Student: An isoleucine in one of the target's loops has binder side chains gathered all around it. The target is a response regulator from Sphingomonadaceae, with this sequence: MIIEDSATVRAVIEQIVEQEPHASVVGVAESAESARVLLDTTKPNIITLDLHMPGIGGMAFLSELHGMRRAPVVVVSSATTAGSTDAEEVVKRGAADWFDKHRIIAEAKQFRALLRRTIDKREKALLKGAYI

The starting minibinder, 75 residues long, is: SRRKRRRIREAKRFYRRLKKFTPGELEELGDLLEENKELPKSPEDIELYNDMSTVHRFVAGGESEDELEEYLEQQ

The two are predicted to dock like this:
Amino acid sequence: MIIEDSATVRAVIEQIVEQEPHASVVGVAESAESARVLLDTTKPNIITLDLHMPGIGGMAFLSELHGMRRAPVVVVSSATTAGSTDAEEVVKRGAADWFDKHRIIAEAKQFRALLRRTIDKREKALLKGAYI
Amino acid sequence: SRRKRRRIREAKRFYRRLKKFTPGELEELGDLLEENKELPKSPEDIELYNDMSTVHRFVAGGESEDELEEYLEQQ
Repeated sequence: MIIEDSATVRAVIEQIVEQEPHASVVGVAESAESARVLLDTTKPNIITLDLHMPGIGGMAFLSELHGMRRAPVVVVSSATTAGSTDAEEVVKRGAADWFDKHRIIAEAKQFRALLRRTIDKREKALLKGAYI
Repeated sequence: SRRKRRRIREAKRFYRRLKKFTPGELEELGDLLEENKELPKSPEDIELYNDMSTVHRFVAGGESEDELEEYLEQQ
């Protein structure tokens, strides 16, 4: 599931994800409100979240998504770069990982690998009864 | 080839997504593509970048999906 208000970034993420065999985008939300509705009707294996959305702060919604425990959240944002304060904060708030939005085209293979690794780690944790 | 047919199918899907864009959204994609220019290193990432850049150019230039398909067939 993709939570992103930029049509450009949504289209890029969709195109990259659809390069994986047997992968699909099961939901696209432009806001926190539409994301909550889609979470009731879809069963995503992973959520990508942009921190910059209208209405609600992305950090607050990240904490809400983590509390729901429906799927691991990977933050995709211009604010999340290596060693940045925001990269540290999203992890503290329960994000499974983060990726720099401005690098997703250049590093599309790494982005797909990150999403797959995150899904695999979550599945292993659920088989062991671990909370994530 | 099977790989080439897959690339063309994916490019046409991207074209249809971009065709719905406002001029501002197309400009945003152009800026993102420029930021990523010459940064891809793997053959797969270079190919993806080139295909997205080509599709963006065709949509921004008002060229048709059929013209895009014909162009990619010749590559």

Tutor: That is the target's Ile105, which meets the binder's second and third helices. The site also includes a helical face running from the target's Ala7 to Gln19. All structures and outcomes here are computed, not measured. Each mutant is compared with its parent, the best design so far.

Student: Should A11H with N36W go forward?

Tutor: No; the pair is predicted to undermine binding. The binder's Ala11, in helix 1, only grazes the target, and histidine finds no lasting contact. In helix 2, Asn36 hydrogen-bonds to the backbone of the target's His102 and Ala106. Tryptophan rests against the target's Val12 and Ile105 but loses those bonds, a plausible cost, though the two mutations aren't separated.

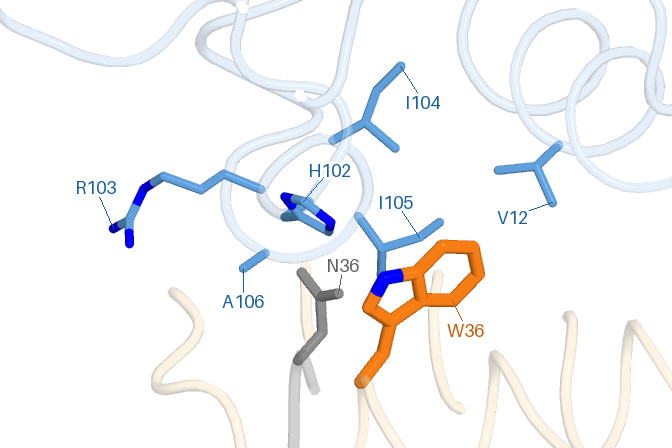
N36W near the target's His102, Ile105 and Ala106, with the old side chain gray, the new one orange and target residues blue. Here and below, any dashes link polar atoms that lie close in one sampled model; only those that persist from model to model count as bonds in the text.

Student: Does L18A increase binding, decrease it or leave it unchanged?

Tutor: Predicted binding increases, so this becomes the parent. Neither leucine nor alanine at this helix 1 position keeps contact with the target. The binder's Phe14 now reaches the target's Val12, so the smaller residue may let the helix settle differently.

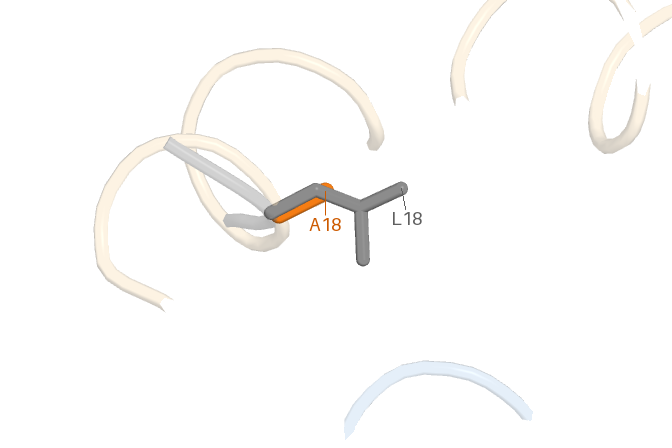
L18A, with no target residue near enough to draw.

Student: What's your verdict on L29K: help, hindrance or neither?

Tutor: A large hindrance in the prediction. Leu29, in binder helix 2, lies against the target's Thr8. With lysine, the binder can't be placed reliably, so the new contacts are unknown. Perhaps this spot cannot accommodate a charge.

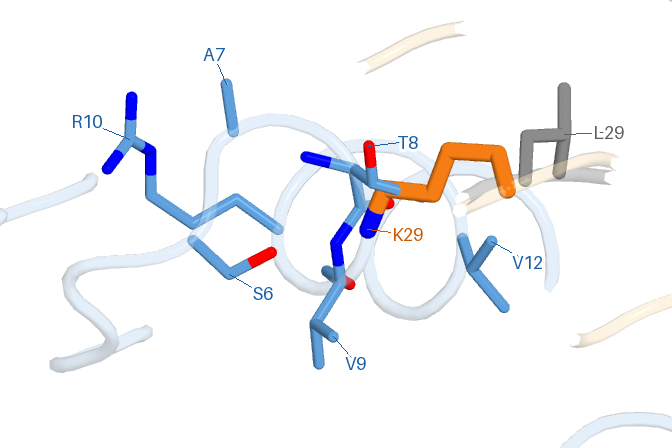
L29K overlaid on the parent's pose, near the target's Thr8 and Val12.

Student: With F14I, would the binder hold on more firmly?

Tutor: No, less firmly, as modelled. From binder helix 1, the phenylalanine ring covers the target's Ala11, Val12 and Gln15, while isoleucine touches only Gln15. Both are hydrophobic, so the ring's breadth and reach probably matter.

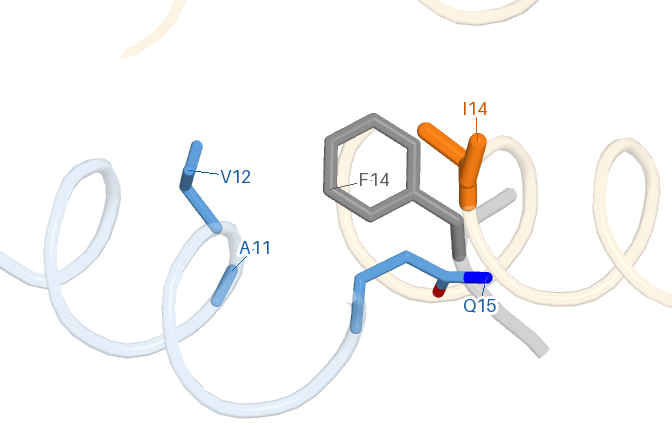
F14I beside the target's Ala11, Val12 and Gln15.

Student: Does the mutant with R13Y and L39Q lose affinity?

Tutor: Yes, predicted affinity is lost. Arg13, in binder helix 1, forms a salt bridge with the target's Glu18, and tyrosine loses touch altogether. In the loop after helix 2, Leu39 only brushes the target's Arg103 and Ala106; glutamine packs against both and hydrogen-bonds to Arg103. That gain may not repay the lost bridge, but either mutation could be responsible.

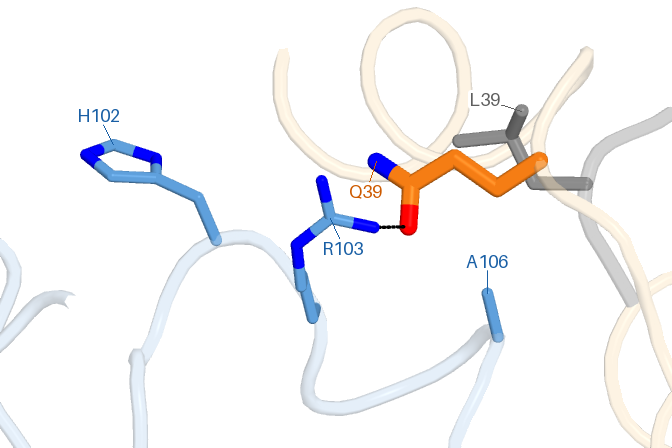
L39Q beside the target's Arg103 and Ala106.

Student: Is the mutant with R6M and Y49R worse than the parent?

Tutor: Yes, it is computed to be worse. Methionine can't make the hydrogen bond from Arg6, in binder helix 1, to the backbone of the target's Gln19. In helix 3, arginine touches the target's Ile105 as Tyr49 does, but brings a charge to a hydrophobic surface. Either could hurt.

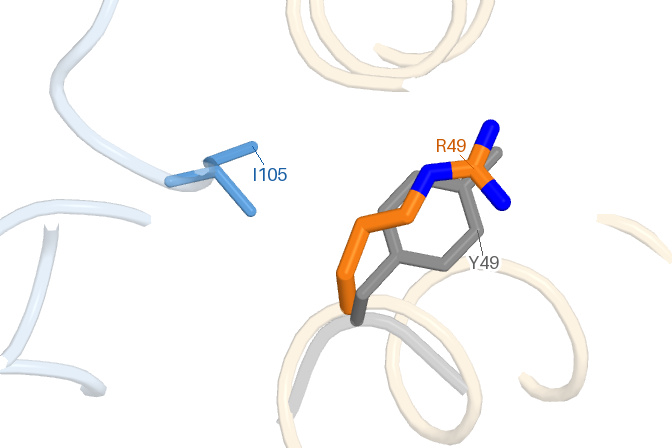
Y49R beside the target's Ile105.

Student: Should E10D with E38K go forward?

Tutor: Yes; the pair is predicted to boost binding and joins L18A in the parent. Aspartate in binder helix 1 keeps the glutamate's backbone hydrogen bond with the target's Gln15, and loop position 38 has no lasting contact either way. Elsewhere, the binder's Leu32 reaches the target's Val12, while Asn36 adds packing against Arg103 and a bond to Ile105's backbone. The binder's Arg6 and Pro40 lose contacts. The benefit may be indirect, and neither mutation alone can claim it.

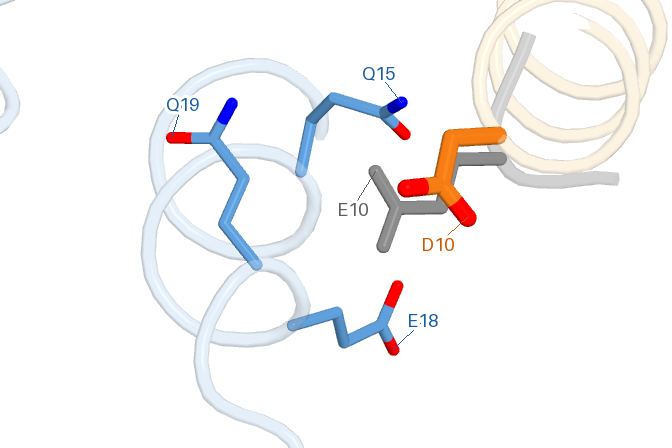
E10D near the target's Gln15, Glu18 and Gln19.

Student: How would you classify the effect of E35G with N36L?

Tutor: A large decrease in predicted binding. Both sit in binder helix 2. Glycine removes Glu35's hydrogen bond and packing with the target's His102, and may loosen the helix. Leucine is about asparagine's size but has no amide, so the bonds to the target's loop backbone vanish and it touches only Ile105.

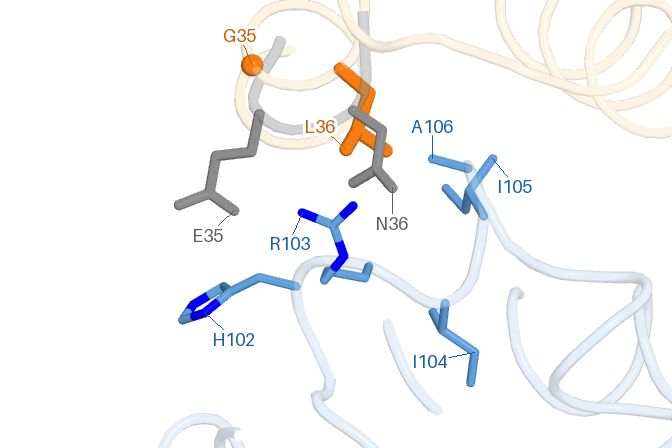
N36L and E35G beside the target's loop from His102 to Ala106.

Student: Is F21K with E35G a help, a hindrance or neither?

Tutor: A large hindrance, the prediction says. Phe21, in the loop after binder helix 1, covers the target's Ala7, Thr8 and Ala11; lysine keeps only Ala7. A flat ring probably suits those small residues better than a flexible, charged chain. Glycine again drops the target's His102, so the blame can't be divided.

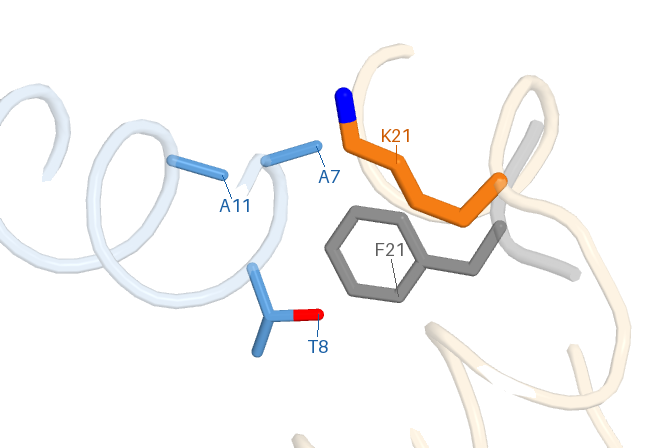
F21K beside the target's Ala7, Thr8 and Ala11.

Student: Would R17L with Y49M give a firmer hold?

Tutor: No, a looser one is expected. Arg17, in binder helix 1, makes salt bridges with the target's Glu14 and Glu18 and hydrogen-bonds to Gln15. Leucine retains only packing against Ala11. Methionine at binder position 49 still touches the target's Ile105, so the lost polar network is the likelier cause, though it isn't isolated.

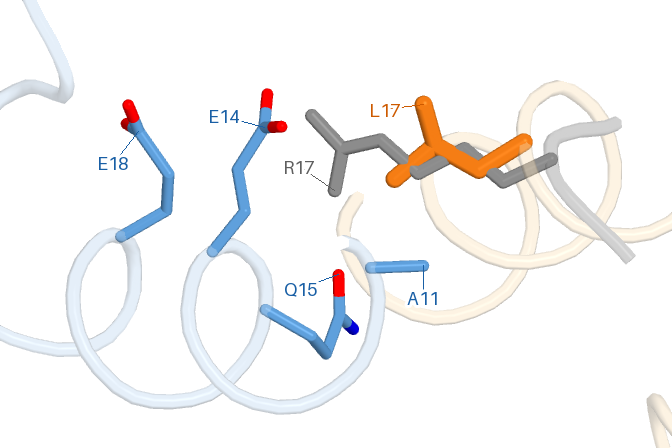
R17L near the target's Ala11, Glu14, Gln15 and Glu18.

Student: Does the E44S mutant lose affinity?

Tutor: No, predicted affinity is about the same, and the parent stays. Glu44, in binder helix 3, forms salt bridges with the target's Lys109 and Arg112, which serine hardly reaches. Those bridges may add little because water competes well for exposed charges.

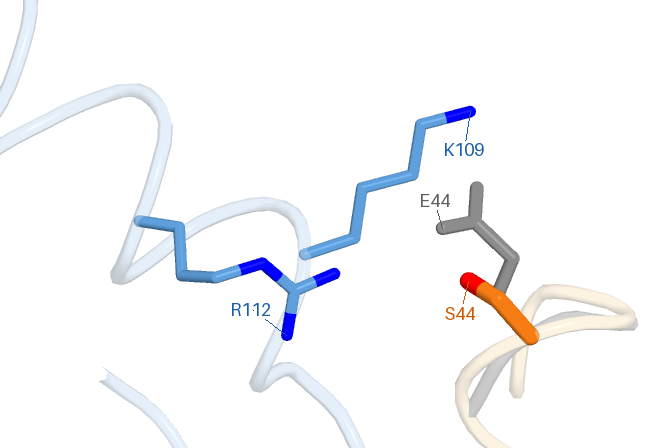
E44S near the target's Lys109 and Arg112.

Student: Is the L39E mutant worse than the parent?

Tutor: Yes, it is predicted to be worse. In this parent, the binder's loop residue Leu39 packs against the target's Arg103 and Ala106. Glutamate keeps Ala106 and trades the Arg103 packing for a salt bridge. Nonpolar cover seems more useful here, which also fits the earlier mutant containing glutamine.

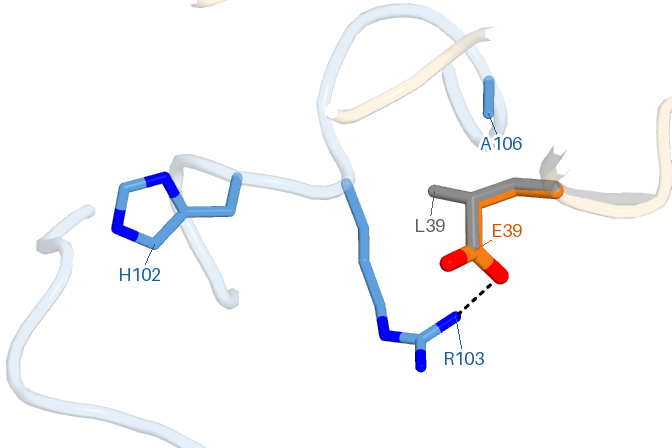
L39E beside the target's Arg103 and Ala106.

Student: Should L32F with L48E go forward?

Tutor: No; the pair is predicted to undermine binding badly. In binder helix 2, phenylalanine keeps Leu32's contacts with the target's Val12 and Ile105 and adds Ile104. In helix 3, glutamate keeps Leu48's packing against the target's Gln19, adding a hydrogen bond there and a salt bridge to Arg112. Yet the binder's Leu33 loses Ile105, and Asn36 loses its bond to that residue's backbone. The ring may crowd its neighbors, or the new charge may be costly to bury.

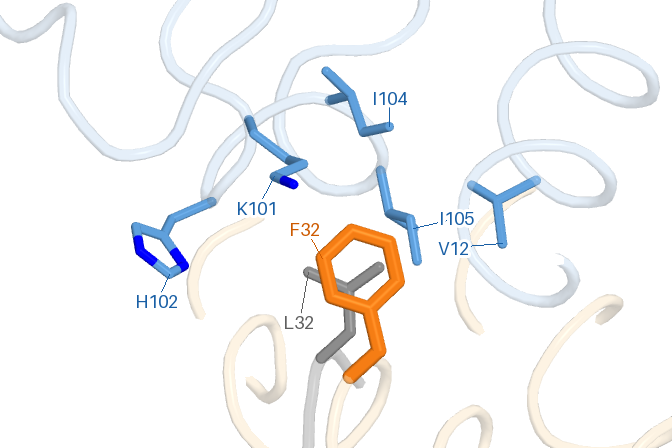
L32F among the target's Val12, Ile104 and Ile105.

Student: Does E25Q raise binding, lower it or leave it unchanged?

Tutor: Predicted binding is essentially unchanged, so the parent stays. In binder helix 2, glutamine loses the packing against the target's Ala7 but keeps the backbone hydrogen bond with Thr8. The charge appears dispensable.

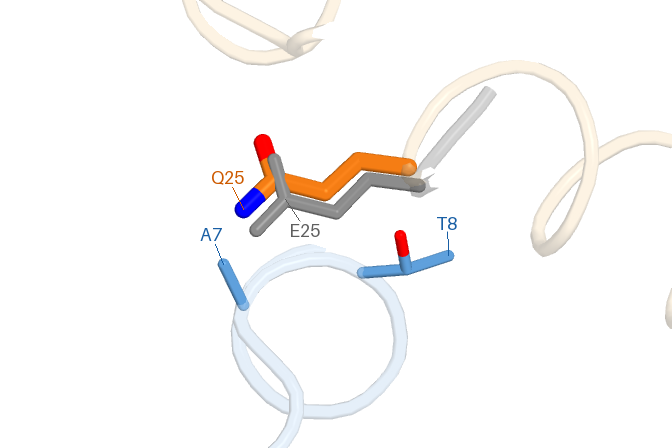
E25Q beside the target's Ala7 and Thr8.

Student: What's your verdict on S42A?

Tutor: Neither help nor hindrance in the prediction, and it isn't kept. In the loop before binder helix 3, serine and alanine both merely graze the target's Lys109, so the hydroxyl seems to offer little.

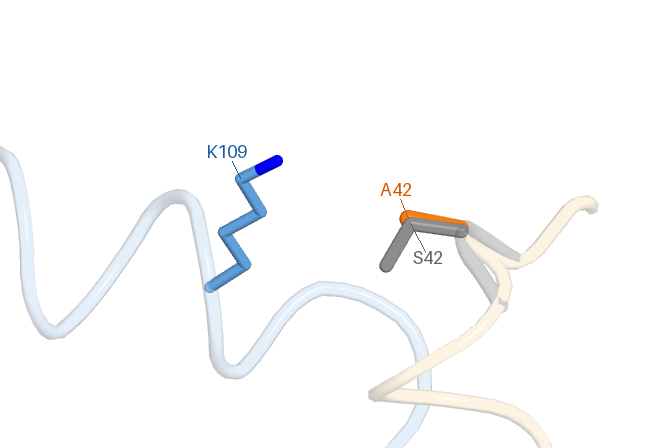
S42A near the target's Lys109.

Student: With N36Y, would the binder hold on more firmly?

Tutor: No, far less firmly, as modelled. Tyrosine lies against the target's His102 and Ile105 but loses Asn36's bonds to the backbone of His102, Ile105 and Ala106. The binder's Leu32 and Leu33 also lose Ile105. This mutation stands alone and agrees with the tryptophan and leucine mutants: a compact amide seems to fit the loop in a way none of these replacements can.

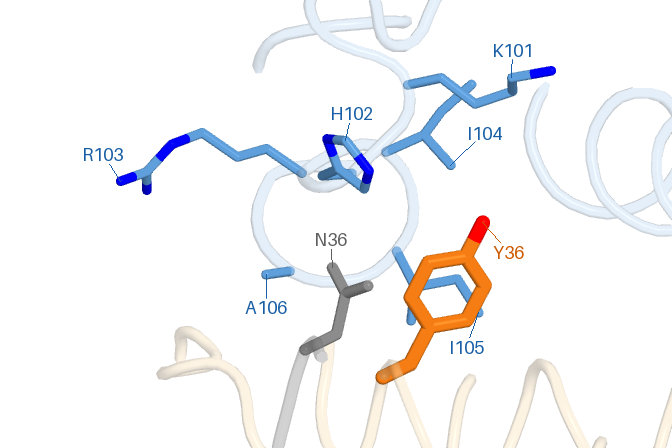
N36Y beside the target's His102, Ile105 and Ala106.

Student: Does the mutant with E35Q and D45L lose affinity?

Tutor: Yes, predicted affinity falls. Glutamine at binder position 35 still touches the target's His102, but without the hydrogen bond. In helix 3, Asp45 bonds to the backbone of the target's Lys109; leucine packs against Glu107, Ala108 and Lys109 but can't make that bond. Either loss could matter.

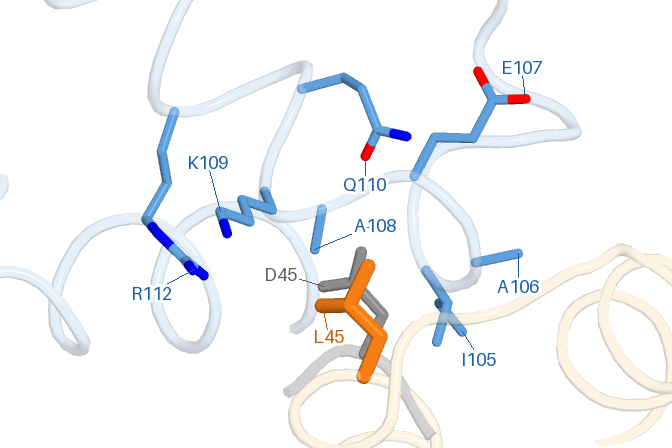
D45L near the target's Ala106, Glu107, Ala108 and Lys109.

Student: Which design comes out best overall?

Tutor: The one carrying L18A, E10D and E38K. It is predicted to bind far better than the start, with a confidently modelled interface. Its sequence is: SRRKRRRIRDAKRFYRRAKKFTPGELEELGDLLEENKKLPKSPEDIELYNDMSTVHRFVAGGESEDELEEYLEQQ

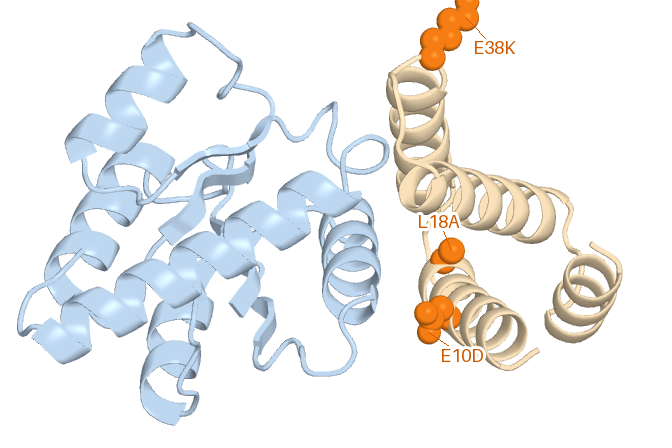
The final complex, with the target pale blue, the binder pale orange and the side chains changed from the start as orange spheres.

Student: So what does this target want from a binder?

Tutor: The predictions favor Asn36, bonding to the backbone around the target's Ile105, with the binder's Leu32, Leu33, Tyr49 and Met52 packed around that isoleucine. They also favor a broad ring at binder position 14 and leucine at 29 against the target's helical face, and leucine at 39 against its loop.

With less certainty, since these change only in pairs, they favor the binder's Phe21, its Arg13 and Arg17 facing the target's glutamates, and its Glu35 and Asp45 as hydrogen-bonding partners. Binder positions 25, 42 and 44 tolerate the substitutions tried, and the gains come from mutations that add no contact of their own.

The changes to avoid, on these predictions, are a bulky or nonpolar residue at binder position 36, a smaller branched one at 14, lysine at 29, and giving up the packing at 39 for a salt bridge.